Substitutions in a minibinder against a bacterial DinB-like protein

The target surface considered here, on a bacterial DinB-like domain-containing protein, was made of several helices and the loops around them. It mixed aromatic and aliphatic side chains with histidines and charged residues. The binder was a 63-residue minibinder. All structures and binding outcomes below came from prediction, and none was measured.

Target sequence: MTTSPDAVRAHLVRLLEWEDAHVSLEQAVAGLPADRRGARVAGFPHSPWELLEHIRIAQADILEYCTSPTYVHTRRWPEDYWPAAAAPPSDAAWADTLERCRADRRALQALATTVEDLGRPVPTGAPDHTYLRAFLLAADHAAYHVGQLVAVRRALGAWPT

Starting binder sequence: MDVKKLTREEIMAEMRAIVELHRRGEDNEATDALFNALFDEYNAKKIANGLPPVSIYDVVQID

Backbone model:
């Protein structure tokens, strides 16, 4: 019998949001003017839109992997993990992508607290593709690209002092 | 390249080499197509041996 799975689950919930050591996704995108959302900087291949939408696509895929009894790896790498264009197709698409990130993060957080055994494989996963691994991966991936978002915004002159 | 003639170990090595090309910006449509063919064959060989398939996340560093 484990005596403190609640602490692990609480840490997973916070890690998926990650607001303690560095900015969250929401803070990383806040206040970015529409005309900067599709801008790229020299030496880095991705705009803020590309990074935001990439976070959404990967997080949604990980959530589906955790929850679907019929999950199939149909996305082709790398093209299906990135948007087609550097800029969002509209201001609404930018806002919608962020809201979808929030919704899927909430769903992952709910699973982190409700799944009976974090050490169990996801429904269609390989034996070592546990729920715990999926949550850590989602958080790790998002944090990596949030760091890139901040760096790109600084290089664009679009990061608040 | 006939990916069906490779072992699973050789396929994994080839996929990781293509991921490295991508990190250097040296990828193209041909290497992307080869990666996806390698991935599909890797999983076909796993399934043929009664093993569960791997996800893309076992091969790429989400980049």
């Amino acid at each position: 019998m484990t005596t403190s799975p609640d602490a692990v689950r609480a840490h997973l919930v916070r890690l998926l949001e990650w607001e303690d050591a560095h900015v969250s996704l929401e803070q990383a995108v806040a206040g970015l003017p529409a005309d900067r959302r599709g801008a790229r900087v020299a030496g880095f291949p991705h705009s803020p839109w590309e990074l935001l939408e990439h976070i959404r696509i990967a997080q949604a895929d990980i959530l589906e992997y955790c929850t679907s009894p019929t999950y199939v790896h149909t996305r082709r790498w790398p093209e299906d993990y990135w948007p087609a264009a550097a800029a969002p197709p509209s201001d609404a698409a930018w806002a919608d992508t962020l809201e979808r990130c929030r919704a899927d993060r909430r769903a992952l957080q709910a699973l982190a607290t409700t799944v009976e055994d974090l050490g169990r494989p996801v429904p269609t996963g390989a034996p070592d593709h546990t729920y715990l691994r999926a949550f850590l991966l989602a958080a790790d991936h998002a944090a990596y690209h949030v760091g890139q978002l901040v760096a790109v915004r600084r290089a664009l002159g679009a990061w608040p002092t | 390249m006939d990916v069906k003639k490779l072992t699973r170990e050789e396929i994994m090595a080839e996929m990781r080499a293509i991921v490295e090309l991508h990190r250097r910006g040296e990828d193209n449509e041909a290497t992307d197509a080869l990666f996806n063919a390698l991935f599909d064959e890797y999983n076909a060989k796993k399934i043929a041996n009664g093993l569960p398939p791997v996800s893309i996340y076992d091969v790429v560093q989400i980049d």

Target residues are written with letter and number, such as Y65, while binder residues are given by position. The binder had two helices followed by a tail. Each variant was made from the best design so far and compared with it. The starting design could not be placed reliably on the target, so its residues had no assignable contacts.

The first variant changed F to M at position 35, in the second helix, and I to N at 62 and D to I at 63, at the tail's tip. With these in place, predicted binding stayed about level, and the starting design was kept. The methionine and new isoleucine lay against W77, the asparagine met Y144, and the backbone at 63 hydrogen-bonded to H54. These contacts apparently added too little to matter.

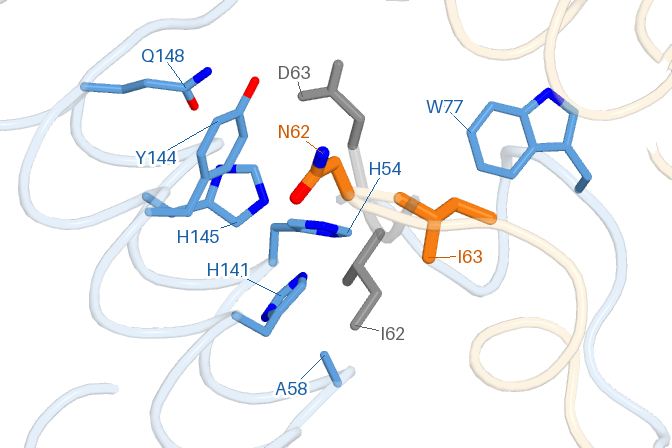
D to I at 63 and I to N at 62 near target H54, W77 and Y144, with old side chains gray, new ones orange and target residues blue. Throughout, dashed lines are the polar contacts of just the one model drawn; the description keeps to bonds found in a majority of the models.

F to I at position 35 came with D to W at 40, both in the second helix. This variant was predicted to bind less tightly than the starting design. It too lacked a reliable placement, leaving no contacts to explain the decline.

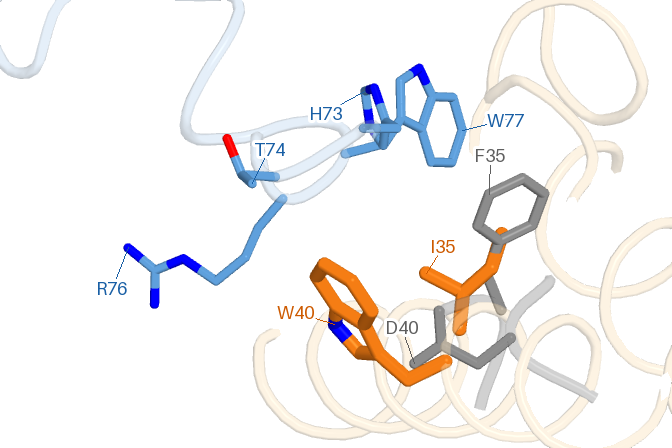
F to I at 35 and D to W at 40, with target H73, R76 and W77.

Next came H to W at position 22, in the first helix, with I to T at 62 and D to P at 63. The binding outlook was likely neutral, and the starting design stayed. The tryptophan rested on W77 and W82, the threonine on H141 and the proline on H54. Aromatic contact alone did not appear sufficient.

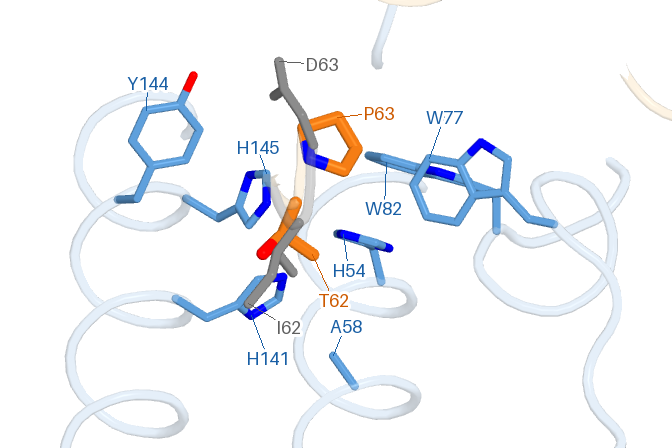
I to T at 62 and D to P at 63, with target H54, H141 and Y144.

In the tail, I to F at position 56 was paired with Y to A at 57. The pair was expected to lower affinity. No dependable complex emerged, so the effects of enlarging one side chain and trimming its neighbor remained unexplained.

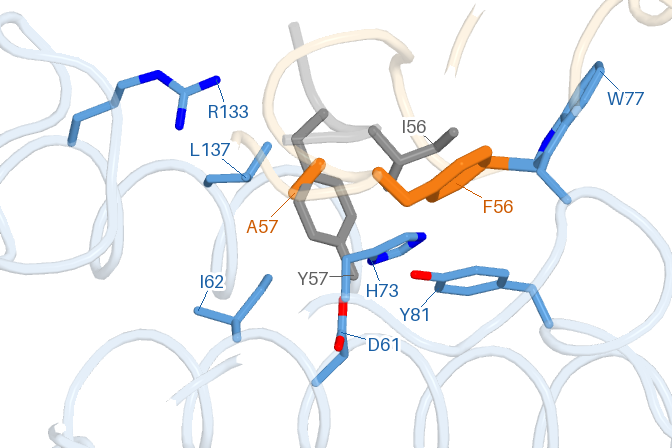
I to F at 56 and Y to A at 57, with target D61, I62, W77 and Y81.

Another tail variant combined I to M at position 56, Y to L at 57 and D to I at 63. Introducing them raised predicted affinity greatly, and this became the best design so far. The methionine settled against H73, W77 and Y81. The leucine contacted D61, I62 and Y65, with a backbone hydrogen bond to R133, and the isoleucine met Y81 and H141. Nonpolar side chains probably suited this largely aromatic surface, though no single substitution could be credited, and isoleucine at 63 had brought no gain in the first variant.

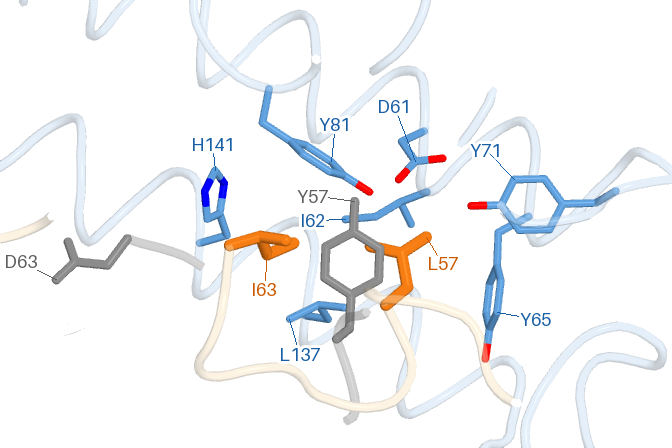
Y to L at 57 and D to I at 63, with target I62, Y65, Y81 and H141.

N to H at position 36 and D to N at 40 altered the second helix. The original asparagine had hydrogen-bonded with R76 and the W77 backbone, and the aspartate had formed a salt bridge with R76. Carrying both substitutions, the binder was predicted to be much weaker. The histidine kept the W77 bond and added one to E79, but position 40 lost steady contact, and the binder's aspartate at 32 came near the like-charged E79. The lost charge pairing was a plausible cause.

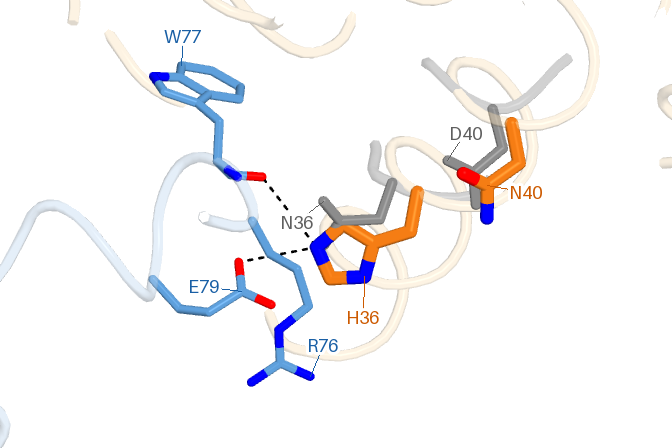
N to H at 36 and D to N at 40, with target R76, W77 and E79.

R to G at position 24, in the first helix, accompanied V to M at 59, in the tail. The arginine had only grazed P45, and the valine had no steady partner. Predicted binding fell steeply, and the binder could no longer be placed reliably. The old contacts did not explain this, although glycine can destabilize a helix.

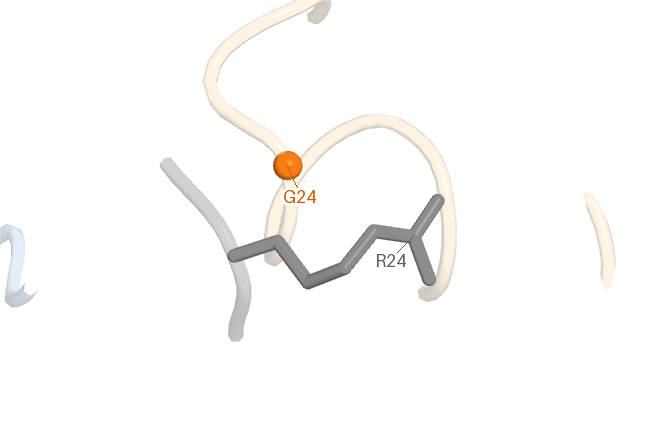
R to G at 24, with no target residue close enough to draw.

R to K at position 8, in the first helix, came with V to I at 59. Neither old residue touched the target steadily. The variant was predicted to bind more tightly, and both substitutions were carried forward. Neither new side chain made steady contact either. Position 36 gained contact with W77 but lost its backbone bond to R76, and position 18 left W77. Any benefit was presumably indirect.

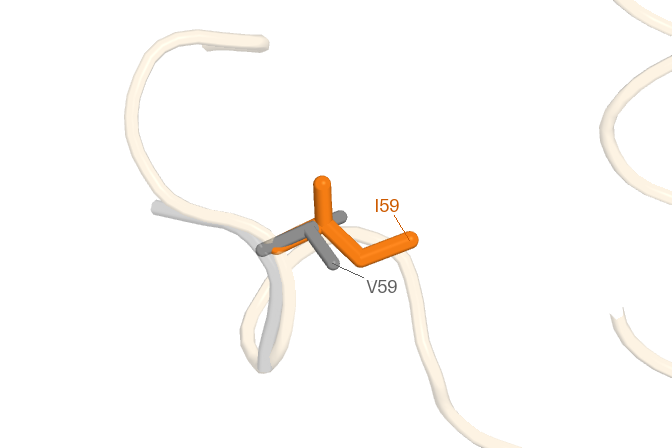
V to I at 59, with no target residue within drawing range.

The next variant had H to F at position 22, D to T at 40 and M to L at 56. The histidine had rested on W77 and W82, the aspartate had paired with R76, and the methionine had met H73 and Y81. The predicted outlook was negative. Phenylalanine additionally reached H46 and P78, but the salt bridge disappeared, as did a backbone bond from 56 to H73. The lost polar interactions may have outweighed the broader aromatic contact.

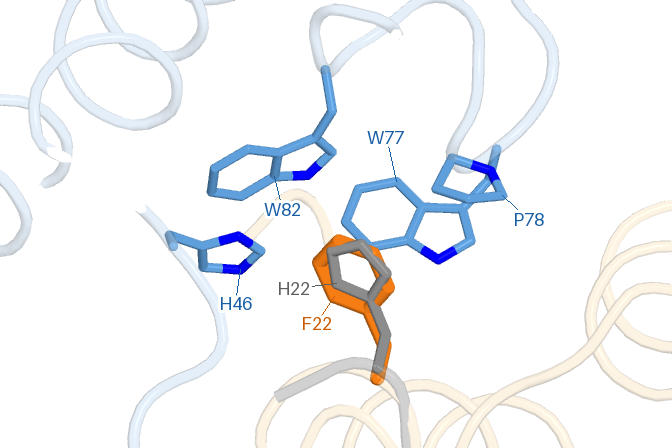
H to F at 22, with target H46, W77, P78 and W82.

N to Y at position 36 and F to N at 39 were combined with I to N at 63. The old residues had engaged R76 and W77, H73, and H54, Y81 and H141, respectively. The set was expected to lower affinity sharply. No credible placement remained, perhaps because nonpolar contacts were removed just as a bulky ring replaced a small hydrogen-bonding residue.

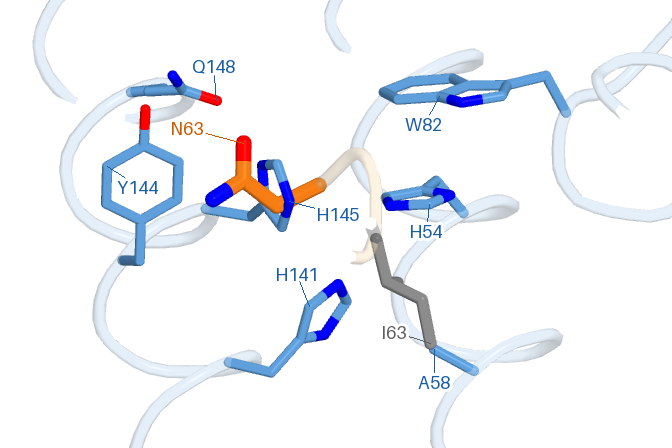
I to N at 63, laid onto the earlier design's pose, with target H54, H141 and H145.

F to M at position 39 came with M to I at 56, its starting identity, and V to I at 60. The phenylalanine had leaned on H73, the methionine on H73 and Y81, and the valine had just brushed R133. These substitutions raised predicted affinity and were kept. The binder shifted, and position 39 now only skimmed H73. Isoleucine at 56 contacted D61, I62 and Y65, with a backbone bond to Y71, while isoleucine at 60 reached I62, L137 and H141. Position 55 gained Y65, and 52 gained G125 and A126, although 58 lost a hydrogen bond to Y65. The tail had probably found a better fit to the nonpolar patch around I62.

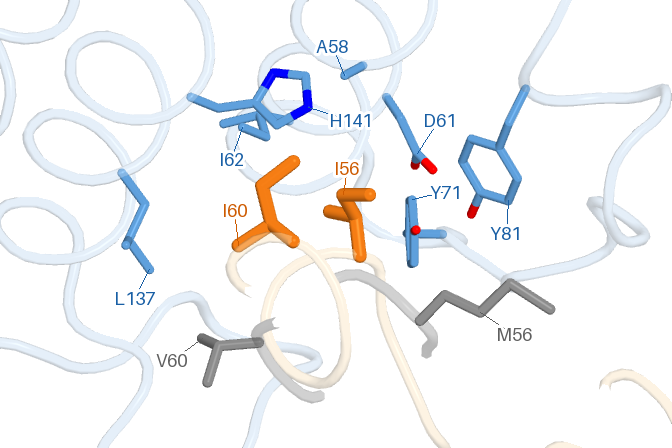
M to I at 56 and V to I at 60, with target I62, Y71, L137 and H141.

N to R at position 36 and D to Q at 40 revisited the residues holding R76 and W77. Carrying them, the binder was modelled as far weaker. The arginine formed a salt bridge with E79 but gave up W77, and the glutamine found no steady partner. The binder shifted, taking position 52 off G125 and A126. Pairing with E79 seemed a poor trade for the original interactions.

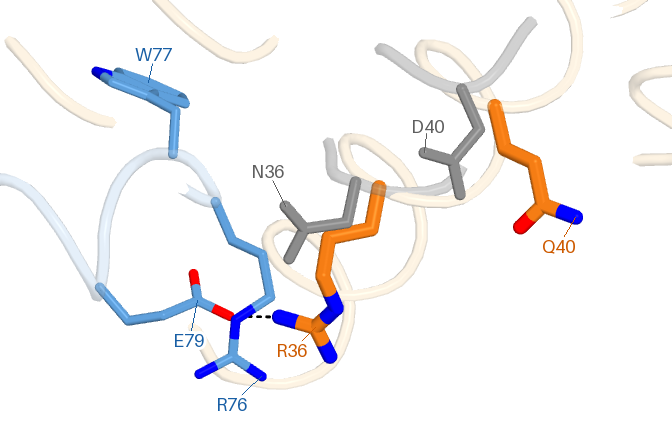
N to R at 36 and D to Q at 40, with target R76, W77 and E79.

G to N at position 25, between the helices, joined L to Y at 57 and I to K at 60. The glycine had scarcely reached P45. The leucine had contacted Y65, H129 and A134, and the isoleucine I62, L137 and H141. With these changes, predicted binding dropped heavily and the placement became unreliable. A larger ring and a positive charge may both have fitted poorly into that nonpolar patch.

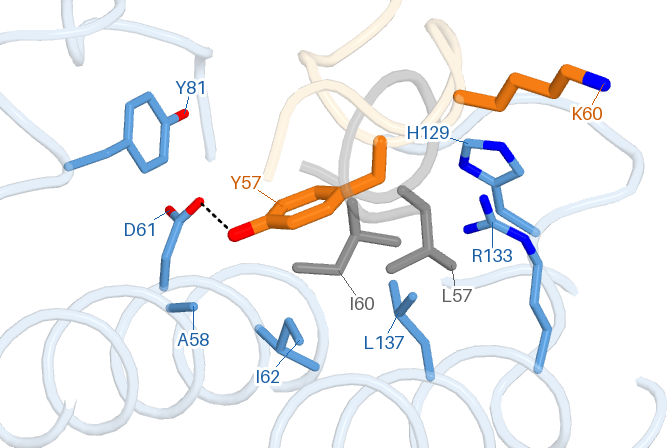
L to Y at 57 and I to K at 60, with target I62, H129, R133 and L137.

R to W at position 24 came with D to E at 40 and I to K at 63. The arginine had grazed P45 and the aspartate had paired with R76. The isoleucine had lain against H54, W77 and Y81, its backbone bonded to H54 and H145. This variant was predicted to bind far less tightly. The binder moved, and although the tryptophan found F44, neither glutamate nor lysine held a steady contact. Negative charge at 40 was apparently insufficient here, and lysine probably suited the aromatic site poorly.

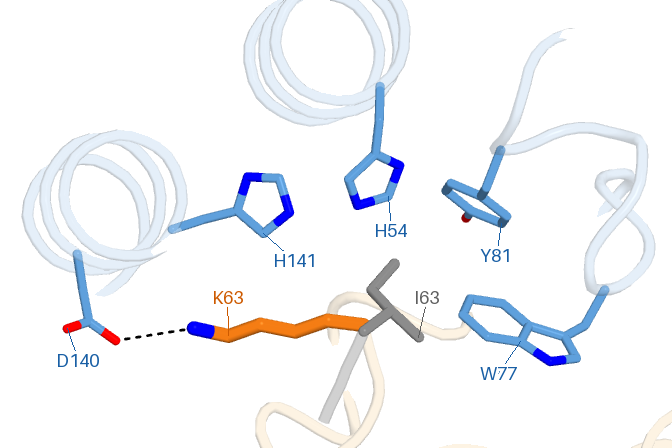
I to K at 63, with target H54, W77, Y81 and H141.

V to I at position 19, I to V at 56 and I to L at 63 were all conservative. Position 19 had touched W77, position 56 the patch around I62, and position 63 H54, W77 and Y81. The computed outlook was unfavorable. Positions 19 and 56 kept their partners, but the leucine lost H54 while retaining W77, Y81 and the H145 bond. Side-chain shape at the tip may therefore have mattered, though the smaller valine at 56 could also have contributed.

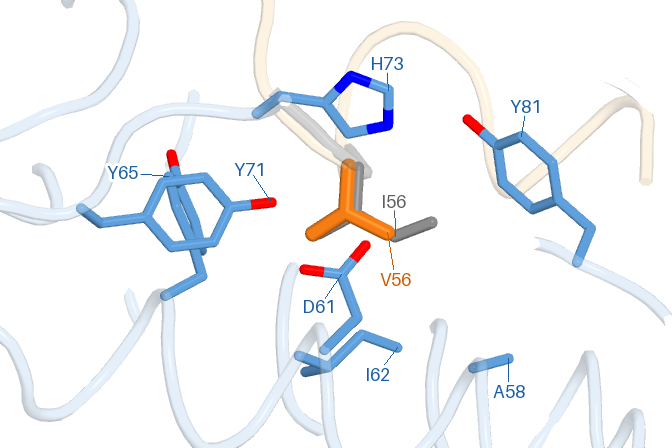
I to V at 56, with target D61, I62, Y65 and Y71.

F to V at position 35 and D to W at 40 replaced residues that had held W77 and R76, respectively. The pair was expected to cut affinity severely. No trustworthy complex formed, plausibly because valine offered W77 less surface and tryptophan could not form a salt bridge.

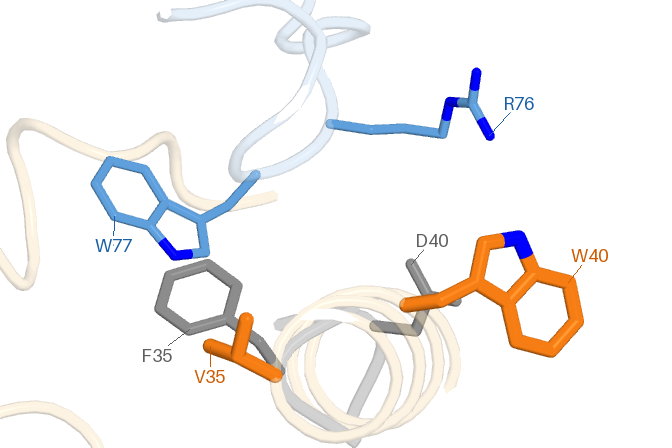
F to V at 35 and D to W at 40, with target R76 and W77.

E to S at position 9 and N to S at 43 changed one residue in each helix, neither in steady contact with the target. Introducing them raised predicted affinity, and this became the best design so far. The serines also stayed clear of the target, and position 52 lost G125. The contacts did not account for the gain.

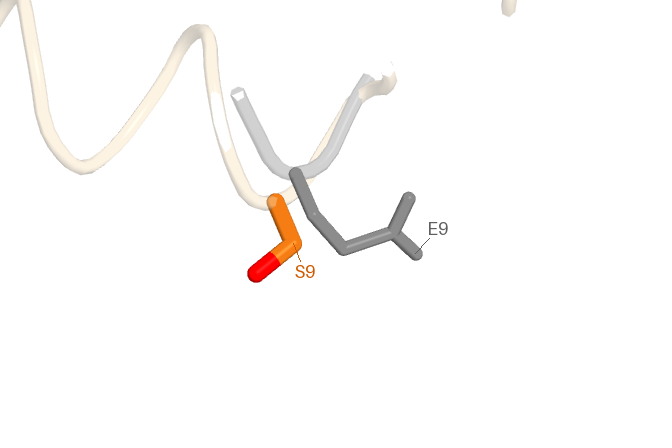
E to S at 9, with no target residue near enough to show.

D to T at position 58 was paired with I to Q at 63. The aspartate had lightly touched H129, while the isoleucine had occupied the site by H54, W77 and Y81. With these, the binder was predicted to be much weaker, and its placement became uncertain. This fitted a preference for a nonpolar tip, although the change at 58 could not be excluded as a cause.

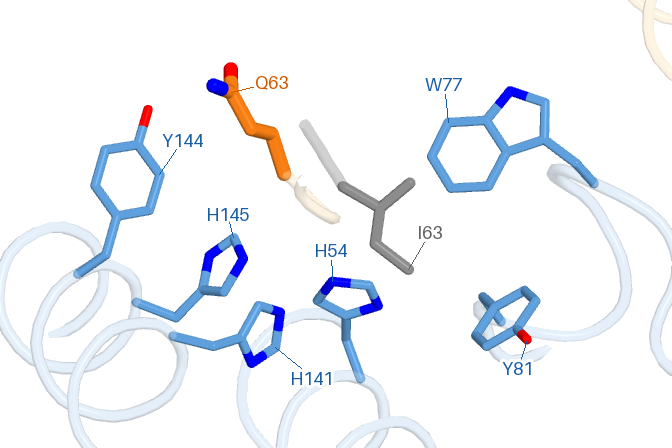
I to Q at 63, with target H54, W77, Y81 and H145.

S to K at position 55 came with I to M at 56. The serine had hydrogen-bonded to Y65 and H129, and the isoleucine had contacted D61, I62, Y65 and Y81, with a backbone bond to Y71. Predicted binding fell. The lysine bonded to the T124 backbone in place of the serine's partners, and the methionine touched A58, D61 and Y81. Positions 56 and 60 both left I62, and 57 left H129. Methionine at 56 had served in an earlier arrangement, so the loss may have reflected disruption of this particular tail fit.

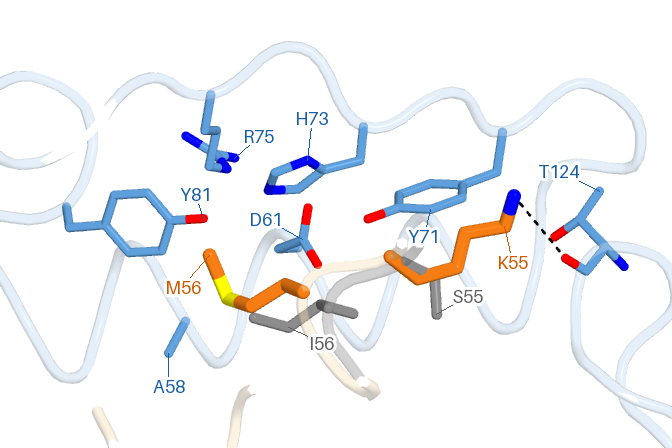
S to K at 55 and I to M at 56, with target D61, Y71, Y81 and T124.

The best design overall was the one that gained serines at 9 and 43. It also carried lysine at 8, methionine at 39, leucine at 57 and isoleucines at 59, 60 and 63. It was predicted to bind far better than the start, with a confidently modelled interface.

Final binder sequence: MDVKKLTKSEIMAEMRAIVELHRRGEDNEATDALFNALMDEYSAKKIANGLPPVSILDIIQII

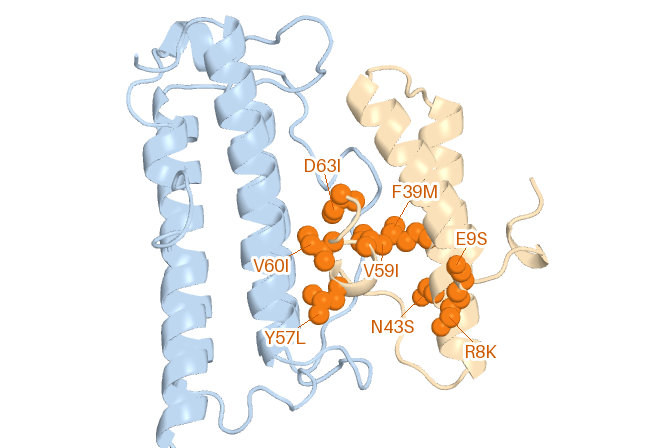
The whole final complex, with the target pale blue, the binder pale orange and side chains that differ from the start as orange spheres.

The predictions favored an aliphatic tail: isoleucine at 56, leucine at 57 and isoleucine at 60 over the patch formed by I62, Y65, A134 and L137, and isoleucine at 63 against H54, W77 and Y81, with backbone bonds to H54 and H145. A small hydrogen-bonding serine at 55 suited Y65 and H129. On the helices, they favored valine at 19, histidine at 22 and phenylalanine at 35 around W77, asparagine at 36 bonding with R76 and the W77 backbone, and aspartate at 40 pairing with R76. Arginine at 23, never varied, hydrogen-bonded to Y144.

They disfavored polar or charged side chains at 60 and 63 once the tail was seated, aromatic rings at 56 or 57, larger residues at 36, and every replacement tried at 40, even glutamate. Because substitutions always came in groups, these preferences remained inferences from combinations.